Side-chain swaps in an antibody Fv against a stress response protein

The target, a stress response protein from Enterobacteriaceae: MQKKMTVDFANTMHDGASVSLRGNLISHKGEDRYVFRDKSGEINVVIPAAVFDGREVQPDQMINISGSLDKKSAPAVVRVTHLQK

The starting Fv: VH: DVQLQESGPSLVKPSQTLSLTCSVTGDSITRHINSWIRKFPGNRLEYMGYVFYPGSTKYNPSLKSRISITRDTSKNQYYLDLNSVTTEDTATYYCANNPLLYWGQGTLVTVSA VL: DIVLTQSPATLSVTPGNSVSLSCRASQSIERLLHWYQQKSHESPRLLIKFASKLLSGIPSRFSGSGSGTDFTLSINSVETEDFGMYFCQQDDNGRVTFGGGTKLEIK

This is the structural model for those sequences.
């Protein structure tokens, strides 16, 4: 089981790295793009509608997300495959 | 490029409702947390609350019975209503977003009989 | 609620000298602490996010440090444009609070 890491640490990892984060969604950039934040920093995330699975997430709700880091374009994004409240 | 501008009355009588508008240009208000903050005489800042997608709100508990923050996404505006004001509500009111990156210039509201 | 205590309340400095401003949180907020500057008749300006991350366009003479409960804003070689109010702010779980501020004034 992968332990939770900070956003700041995730930003230092290589392209394709598996990441597991806990924090809040603080911006909706349109479609499936969001800004995710924890107590260390912010990172862009892509969360498909299917991953939300009909759930609504408020900015003050802590969520766990996991997926893969994509650094092929700037800025880097986490492509989220799992979301748990 | 993102700009916020507060508008509304500068003088409100006690017991009335203080109503302010924040007009936003350069980005859609649906993308970010949209906040109201006030600064009292003496430089104390107080976060009042926010509205965010899809219209969810969170208010400072000290204000929760008196405050309402709403929005009109078609006008790219959001609003503050503060009910039953007293002279202690005299302050400079700011709107801000993303969540506190871009700020309006502030508007002084005086509550006086 | 998380209380942020800033000290000193007023700091007098001659331009060219360096200063440090303190912000102490009543409980750990890790690095979730932000610093603002507010000059007279202006809106607050965000200087530093997450204790130490300097925003684009902010002069490099500004820096931040700390985590947990004790945080410092440092200004190396203060310039005349730096005088004004400085506030720390935290937003853990959407419960935003500000410190009481430090006034930086010319000595």
């Amino acid at each position: 089981m992968q332990k939770k890491m900070t956003v700041d640490f995730a930003n230092t990892m290589h392209d394709g790295a598996s990441v597991s984060l806990r924090g809040n969604l603080i911006s909706h950039k349109g479609e499936d793009r969001y800004v995710f934040r924890d107590k260390s920093g912010e990172i862009n995330v892509v969360i498909p509608a299917a991953v939300f699975d009909g759930r609504e997430v408020q900015p003050d709700q802590m969520i766990n997300i996991s997926g893969s880091l994509d650094k092929k374009s700037a800025p880097a994004v986490v492509r989220v495959t799992h979301l748990q409240k | 490029d993102v700009q916020l501008q507060e508008s509304g009355p500068s003088l409100v009588k006690p017991s009335q409702t203080l109503s302010l508008t924040c007009s936003v240009t350069g980005d859609s208000i649906t993308r970010h947390i949209n906040s109201w903050i006030r600064k009292f005489p003496g430089n104390r800042l107080e976060y009042m609350g926010y509205v965010f997608y899809p219209g969810s709100t969170k208010y400072n508990p000290s204000l929760k019975s008196r405050i309402s923050i709403t929005r009109d996404t078609s006008k790219n505006q959001y609003y503050l209503d503060l009910n039953s004001v007293t002279t202690e509500d005299t302050a400079t009111y700011y709107c801000a977003n993303n969540p506190l990156l871009y700020w309006g210039q502030g508007t002084l509201v005086t509550v006086s009989a | 609620d998380i209380v942020l205590t800033q000290s000193p309340a007023t700091l007098s400095v001659t331009p060219g000298n360096s200063v440090s401003l303190s912000c102490r949180a009543s409980q750990s907020i890790e690095r979730l602490l932000h610093w603002y500057q507010q000059k007279s008749h202006e809106s607050p300006r965000l200087l530093i996010k997450f204790a130490s991350k300097l925003l684009s366009g902010i002069p490099s003479r500004f820096s931040g440090s700390g985590s947990g409960t004790d945080f410092t804003l440092s200004i190396n070689s203060v310039e005349t444009e730096d005088f004004g109010m400085y506030f720390c702010q935290q937003d853990d779980n959407g419960r935003v609070t500000f410190g009481g501020g430090t006034k930086l004034e010319i000595k």

VH lay against target I26, S27 and H28 on a strand and the Q58 to D60 loop. VL covered target R37 to E42 and reached the helical D8. Numbering is sequential along each chain, and binder residues are marked VH or VL. All structures, gains, losses and ties here are computed estimates, not measurements. Each trial was built on and compared with the incumbent, the best design so far.

Trial 1 was VL S28W, in CDR-L1, where the serine only grazed target K39. Predicted binding was essentially unchanged. The tryptophan also just brushed K39, so its large ring apparently found little to rest on.

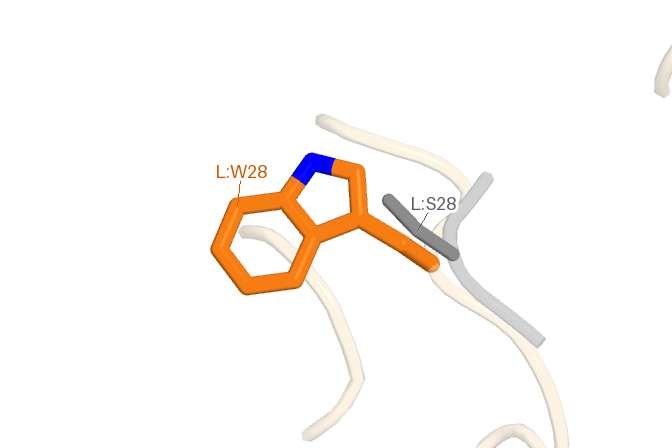
VL S28W, with no target residue near enough to draw; close-ups show old side chains in gray, new ones in orange and target residues in blue. These views use one predicted model apiece and draw its polar contacts as dashes; the text counts only contacts that most of the models share.

Trial 2 made VL I29V+F50W. The isoleucine hardly reached target K39, whereas the CDR-L2 phenylalanine lay against target R37 and K39 through E42. The pair came out far behind in the prediction, with no reliable pose. A larger ring may not fit that surface, though the valine could share the blame.

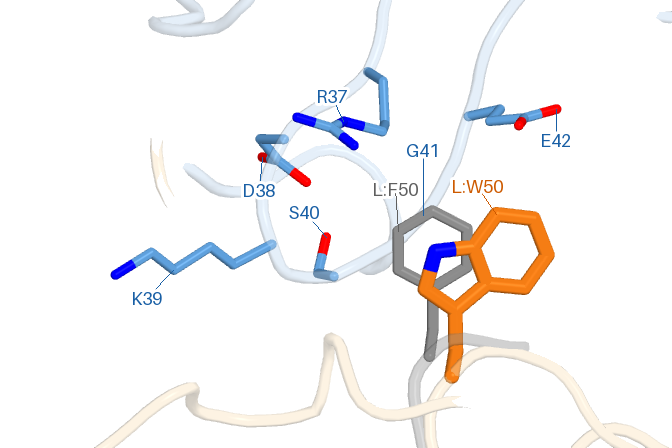
VL F50W beside target R37 to E42.

Trial 3 combined VL R31Q+D91K. The arginine had a backbone hydrogen bond with target K39, and the CDR-L3 aspartate held target R37 through a salt bridge and a backbone hydrogen bond. These swaps were expected to hurt badly, and the complex could not be modelled confidently. Setting a positive lysine opposite R37 is the likeliest cause, although it was not tested alone.

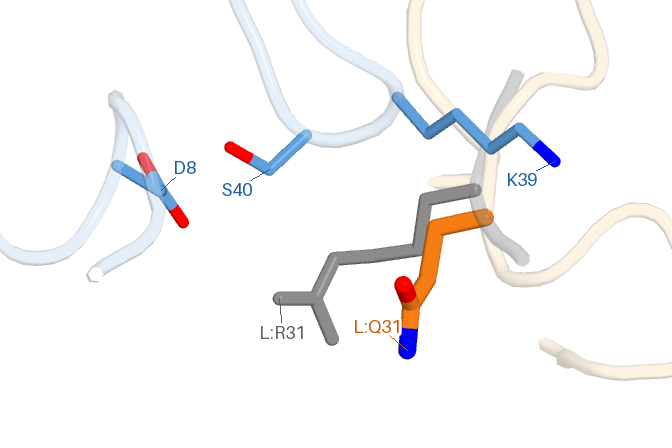
VL R31Q laid onto the earlier design's pose, with target D8, K39 and S40.

Trial 4 tried VL N93E, at a CDR-L3 position without lasting target contact. The prediction was about level. The glutamate found no steady partner either, which probably left its charge with little to do.

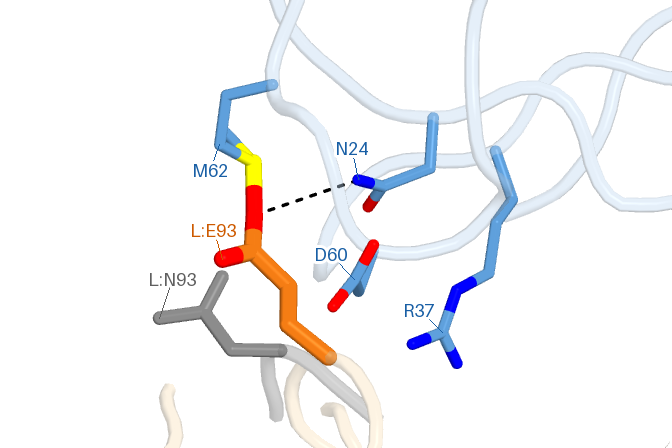
VL N93E with target N24, R37, D60 and M62.

Trial 5 paired VH S56G+VL K49N. The CDR-H2 serine hydrogen-bonded to target Q58, and the framework lysine formed a salt bridge with target E42. The combination was predicted to diminish binding. Glycine scarcely touched Q58, asparagine made no stable contact, and VL L32 and D91 lost some of their hold around target R37 and K39. Removing either polar link could have loosened the interface.

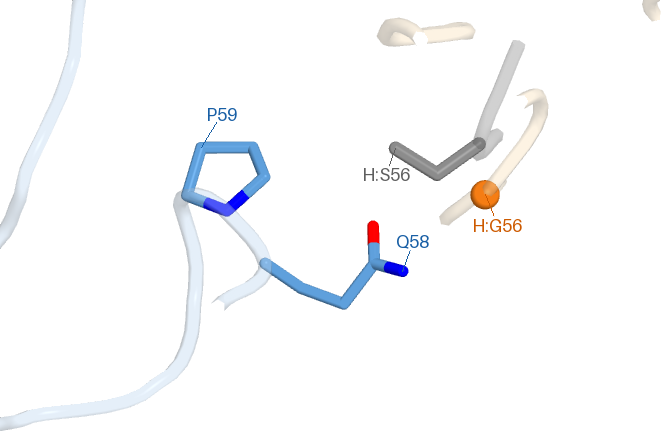
VH S56G near target Q58 and P59.

Trial 6 introduced VH R31N+VL D92T. The CDR-H1 arginine rested on target H28 and bonded to it backbone to backbone, while the aspartate paired with target K39. This design came out behind in the prediction. Asparagine kept the H28 contacts and added target S27 and K29, but threonine lost the salt bridge, and the backbone bonds from VL R31 and L32 to K39 vanished. The cost therefore seemed to lie around K39.

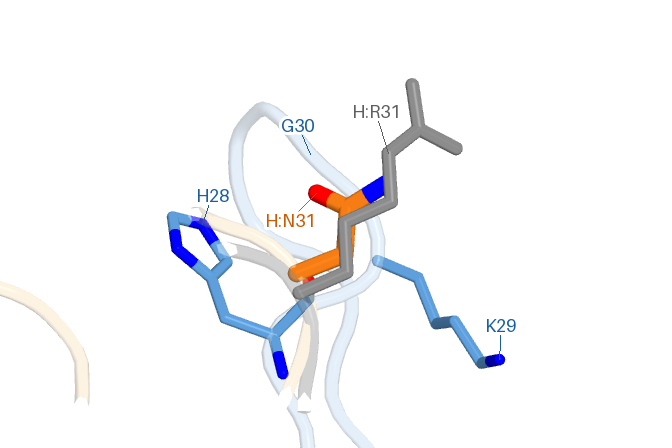
VH R31N with target H28, K29 and G30.

Trial 7 made VH P54E+VL R31K. The CDR-H2 proline only skimmed target E56, and the arginine had its backbone bond to target K39. Together the swaps were predicted to boost binding, and this became the incumbent. Lysine kept the backbone bond and added a salt bridge to target D8, while glutamate settled against target P59. VH Y53 spread onto target I26, S27 and P59, as VH I33, Y50 and F52 gave up contacts there. Either the new charge pair or a loop freed from proline's constraint could explain the gain.

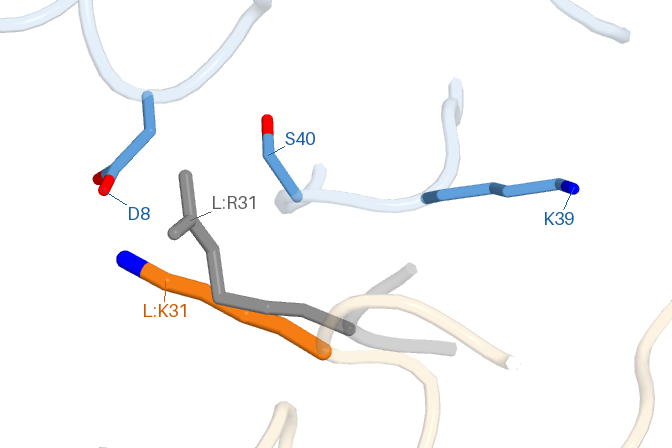
VL R31K with target D8, K39 and S40.

Trial 8 tested VH R31K. Besides its backbone bond to target H28, the arginine now lay against target K29, bonding to its backbone but sitting near its positive charge. No real change in binding was predicted, and the incumbent stayed. Lysine kept the H28 bond and touched both residues, suggesting that the main chain mattered more here than the side-chain tip.

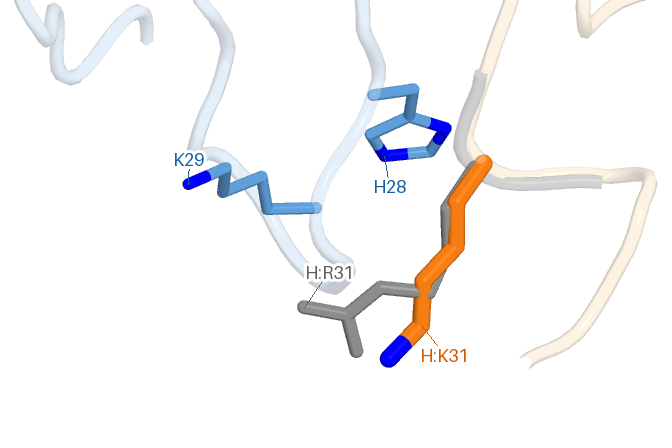
VH R31K beside target H28 and K29.

Trial 9 joined VH I33Y+VL K49D. The CDR-H1 isoleucine had only slight contact with target I26, and the lysine paired with target E42. Predicted binding fell sharply. Tyrosine covered target I26 and P59, and VL H34 gained a hydrogen bond to target R37, but the aspartate put a negative charge next to E42. Repulsion replacing attraction plausibly outweighed the additions, though the tyrosine may also have been costly.

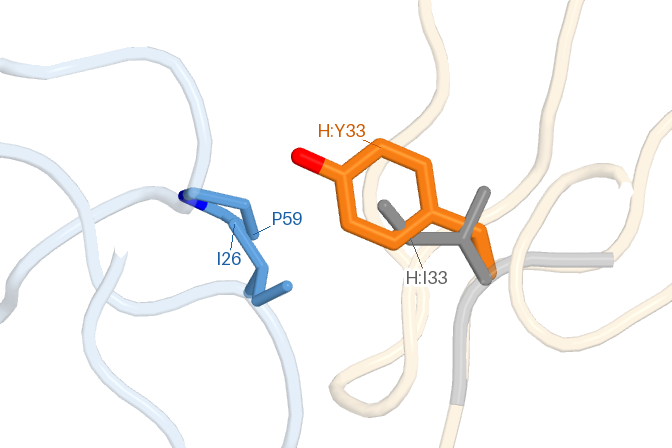
VH I33Y with target I26 and P59.

Trial 10 was VH F52I, replacing a CDR-H2 ring that rested on target P59. The swap was expected to hurt a great deal. Isoleucine touched target Q58 and P59, and neighbours gained contacts along that loop, but VH Y53 came away from target I26, S27 and H28. The branched side chain may have shifted CDR-H2 toward the target's loop at the expense of its strand.

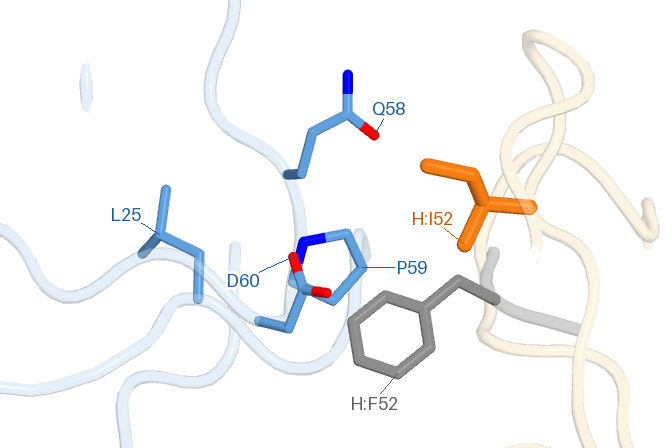
VH F52I with target L25, Q58, P59 and D60.

Trial 11 made VH Y53E+VL K49Y. The tyrosine spanned target I26, S27, H28 and P59, and the lysine had its bridge to target E42. The variant fell far behind in the prediction and had no dependable pose. Trading a broad ring for an acid while removing a charge pair probably weakened both sides of the site.

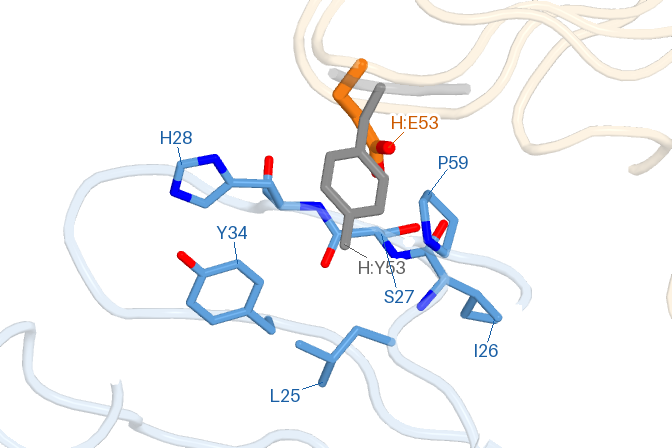
VH Y53E laid onto the earlier design's pose, with target L25 to H28, Y34 and P59.

Trial 12 combined VH R31V+F52W. The arginine contacted target H28 and K29, and the phenylalanine sat on target P59. The pair was predicted to diminish binding greatly. Valine preserved the H28 backbone bond and tryptophan reached target I26, Q58 and P59, yet VH Y53 lost I26, S27 and P59. As in trial 10, displacing that tyrosine seemed expensive, although the valine's share was unknown.

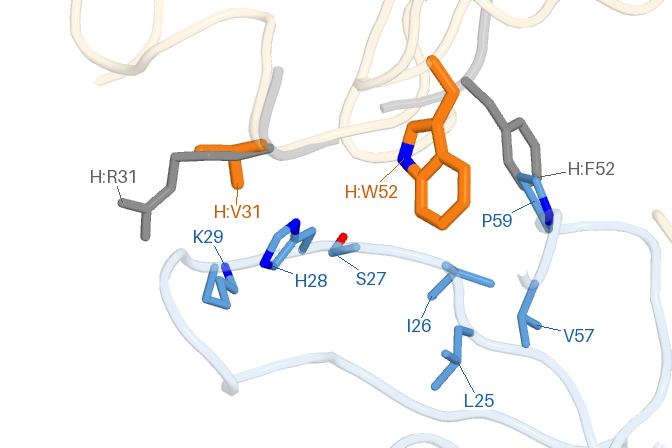
VH F52W and R31V with target L25 to K29, V57 and P59.

Trial 13 tried VH H32Y+VL F50H. The CDR-H1 histidine hydrogen-bonded to target S27 and touched K29, while the phenylalanine covered target R37 and K39 through E42. A large loss of binding was predicted, and no trustworthy pose emerged. A smaller, more polar ring may cover that patch poorly, or the tyrosine may have disrupted the S27 bond.

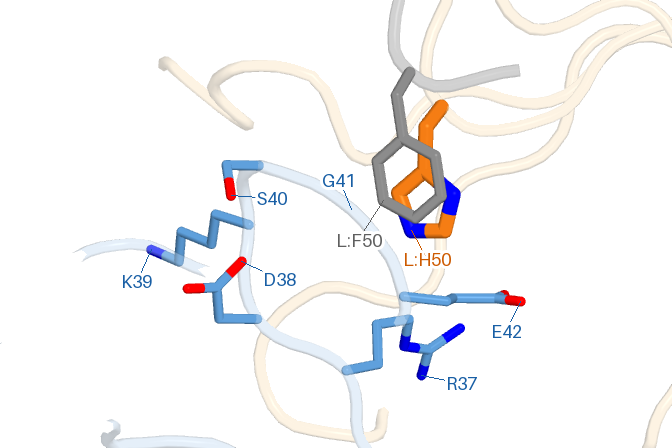
VL F50H beside target R37 to E42.

Trial 14 introduced VH E54T+VL D92E. The glutamate lay on target P59, and the aspartate formed a salt bridge with target K39. The pair came out ahead in the prediction and became the incumbent. Threonine touched and hydrogen-bonded to target Q58, and the longer VL acid kept the K39 bridge. VH I33 regained target P59, and VH Y53 bonded to the backbone of target L25. The added hydrogen bonds offer a reason, though neither swap was isolated.

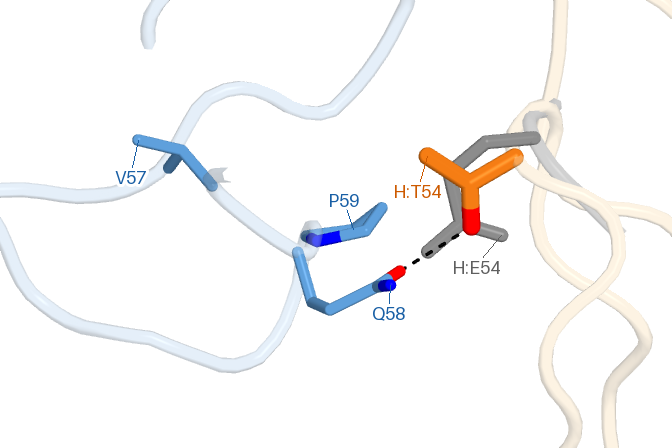
VH E54T with target V57, Q58 and P59.

Trial 15 was VH F52S, where the ring now rested on target P59 and D60. This swap was expected to help, and it was carried forward. Serine still touched P59, but the salt bridge from VH K58 to target D60 disappeared, so the contacts alone did not explain the gain. Unlike isoleucine and tryptophan, tried on an earlier incumbent, serine left VH Y53 in place, perhaps because it needed less room.

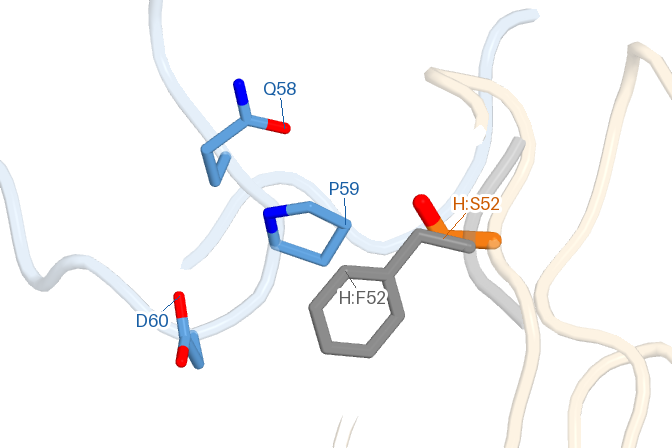
VH F52S with target Q58, P59 and D60.

The best design carried VH F52S+P54T and VL R31K+D92E. It came out far ahead of the start in the prediction, with a confidently modelled interface.

Its sequence: VH: DVQLQESGPSLVKPSQTLSLTCSVTGDSITRHINSWIRKFPGNRLEYMGYVSYTGSTKYNPSLKSRISITRDTSKNQYYLDLNSVTTEDTATYYCANNPLLYWGQGTLVTVSA VL: DIVLTQSPATLSVTPGNSVSLSCRASQSIEKLLHWYQQKSHESPRLLIKFASKLLSGIPSRFSGSGSGTDFTLSINSVETEDFGMYFCQQDENGRVTFGGGTKLEIK

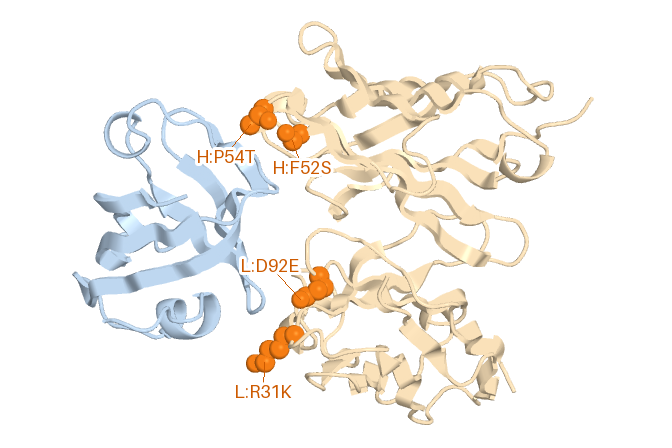
The whole final complex, with the target pale blue, the binder pale orange and side chains that differ from the start as orange spheres.

Against this target, the predictions favor complementary charges on VL: acids at 91 and 92 for target R37 and K39, and lysines at 49 and 53 for target E42 and D8. Phenylalanine at VL 50 covers the surface between them. Lysine at VL 31 came with a predicted gain, although its D8 bridge was not among the final contacts.

On VH, they favor tyrosine at 53 across target L25 to H28 and P59, a small serine beside it at 52, and hydroxyl side chains at 54 and 56 for target Q58. The VH 31 backbone and VH H32 hold the strand, while VH I33 rests on target I26 and P59.

The predictions argue against reversing or removing those charge pairs, exchanging the VL F50 ring and dislodging VH Y53, though much of that evidence came from paired swaps. Extra bulk at VL 28 or charge at VL 93 brought no predicted benefit.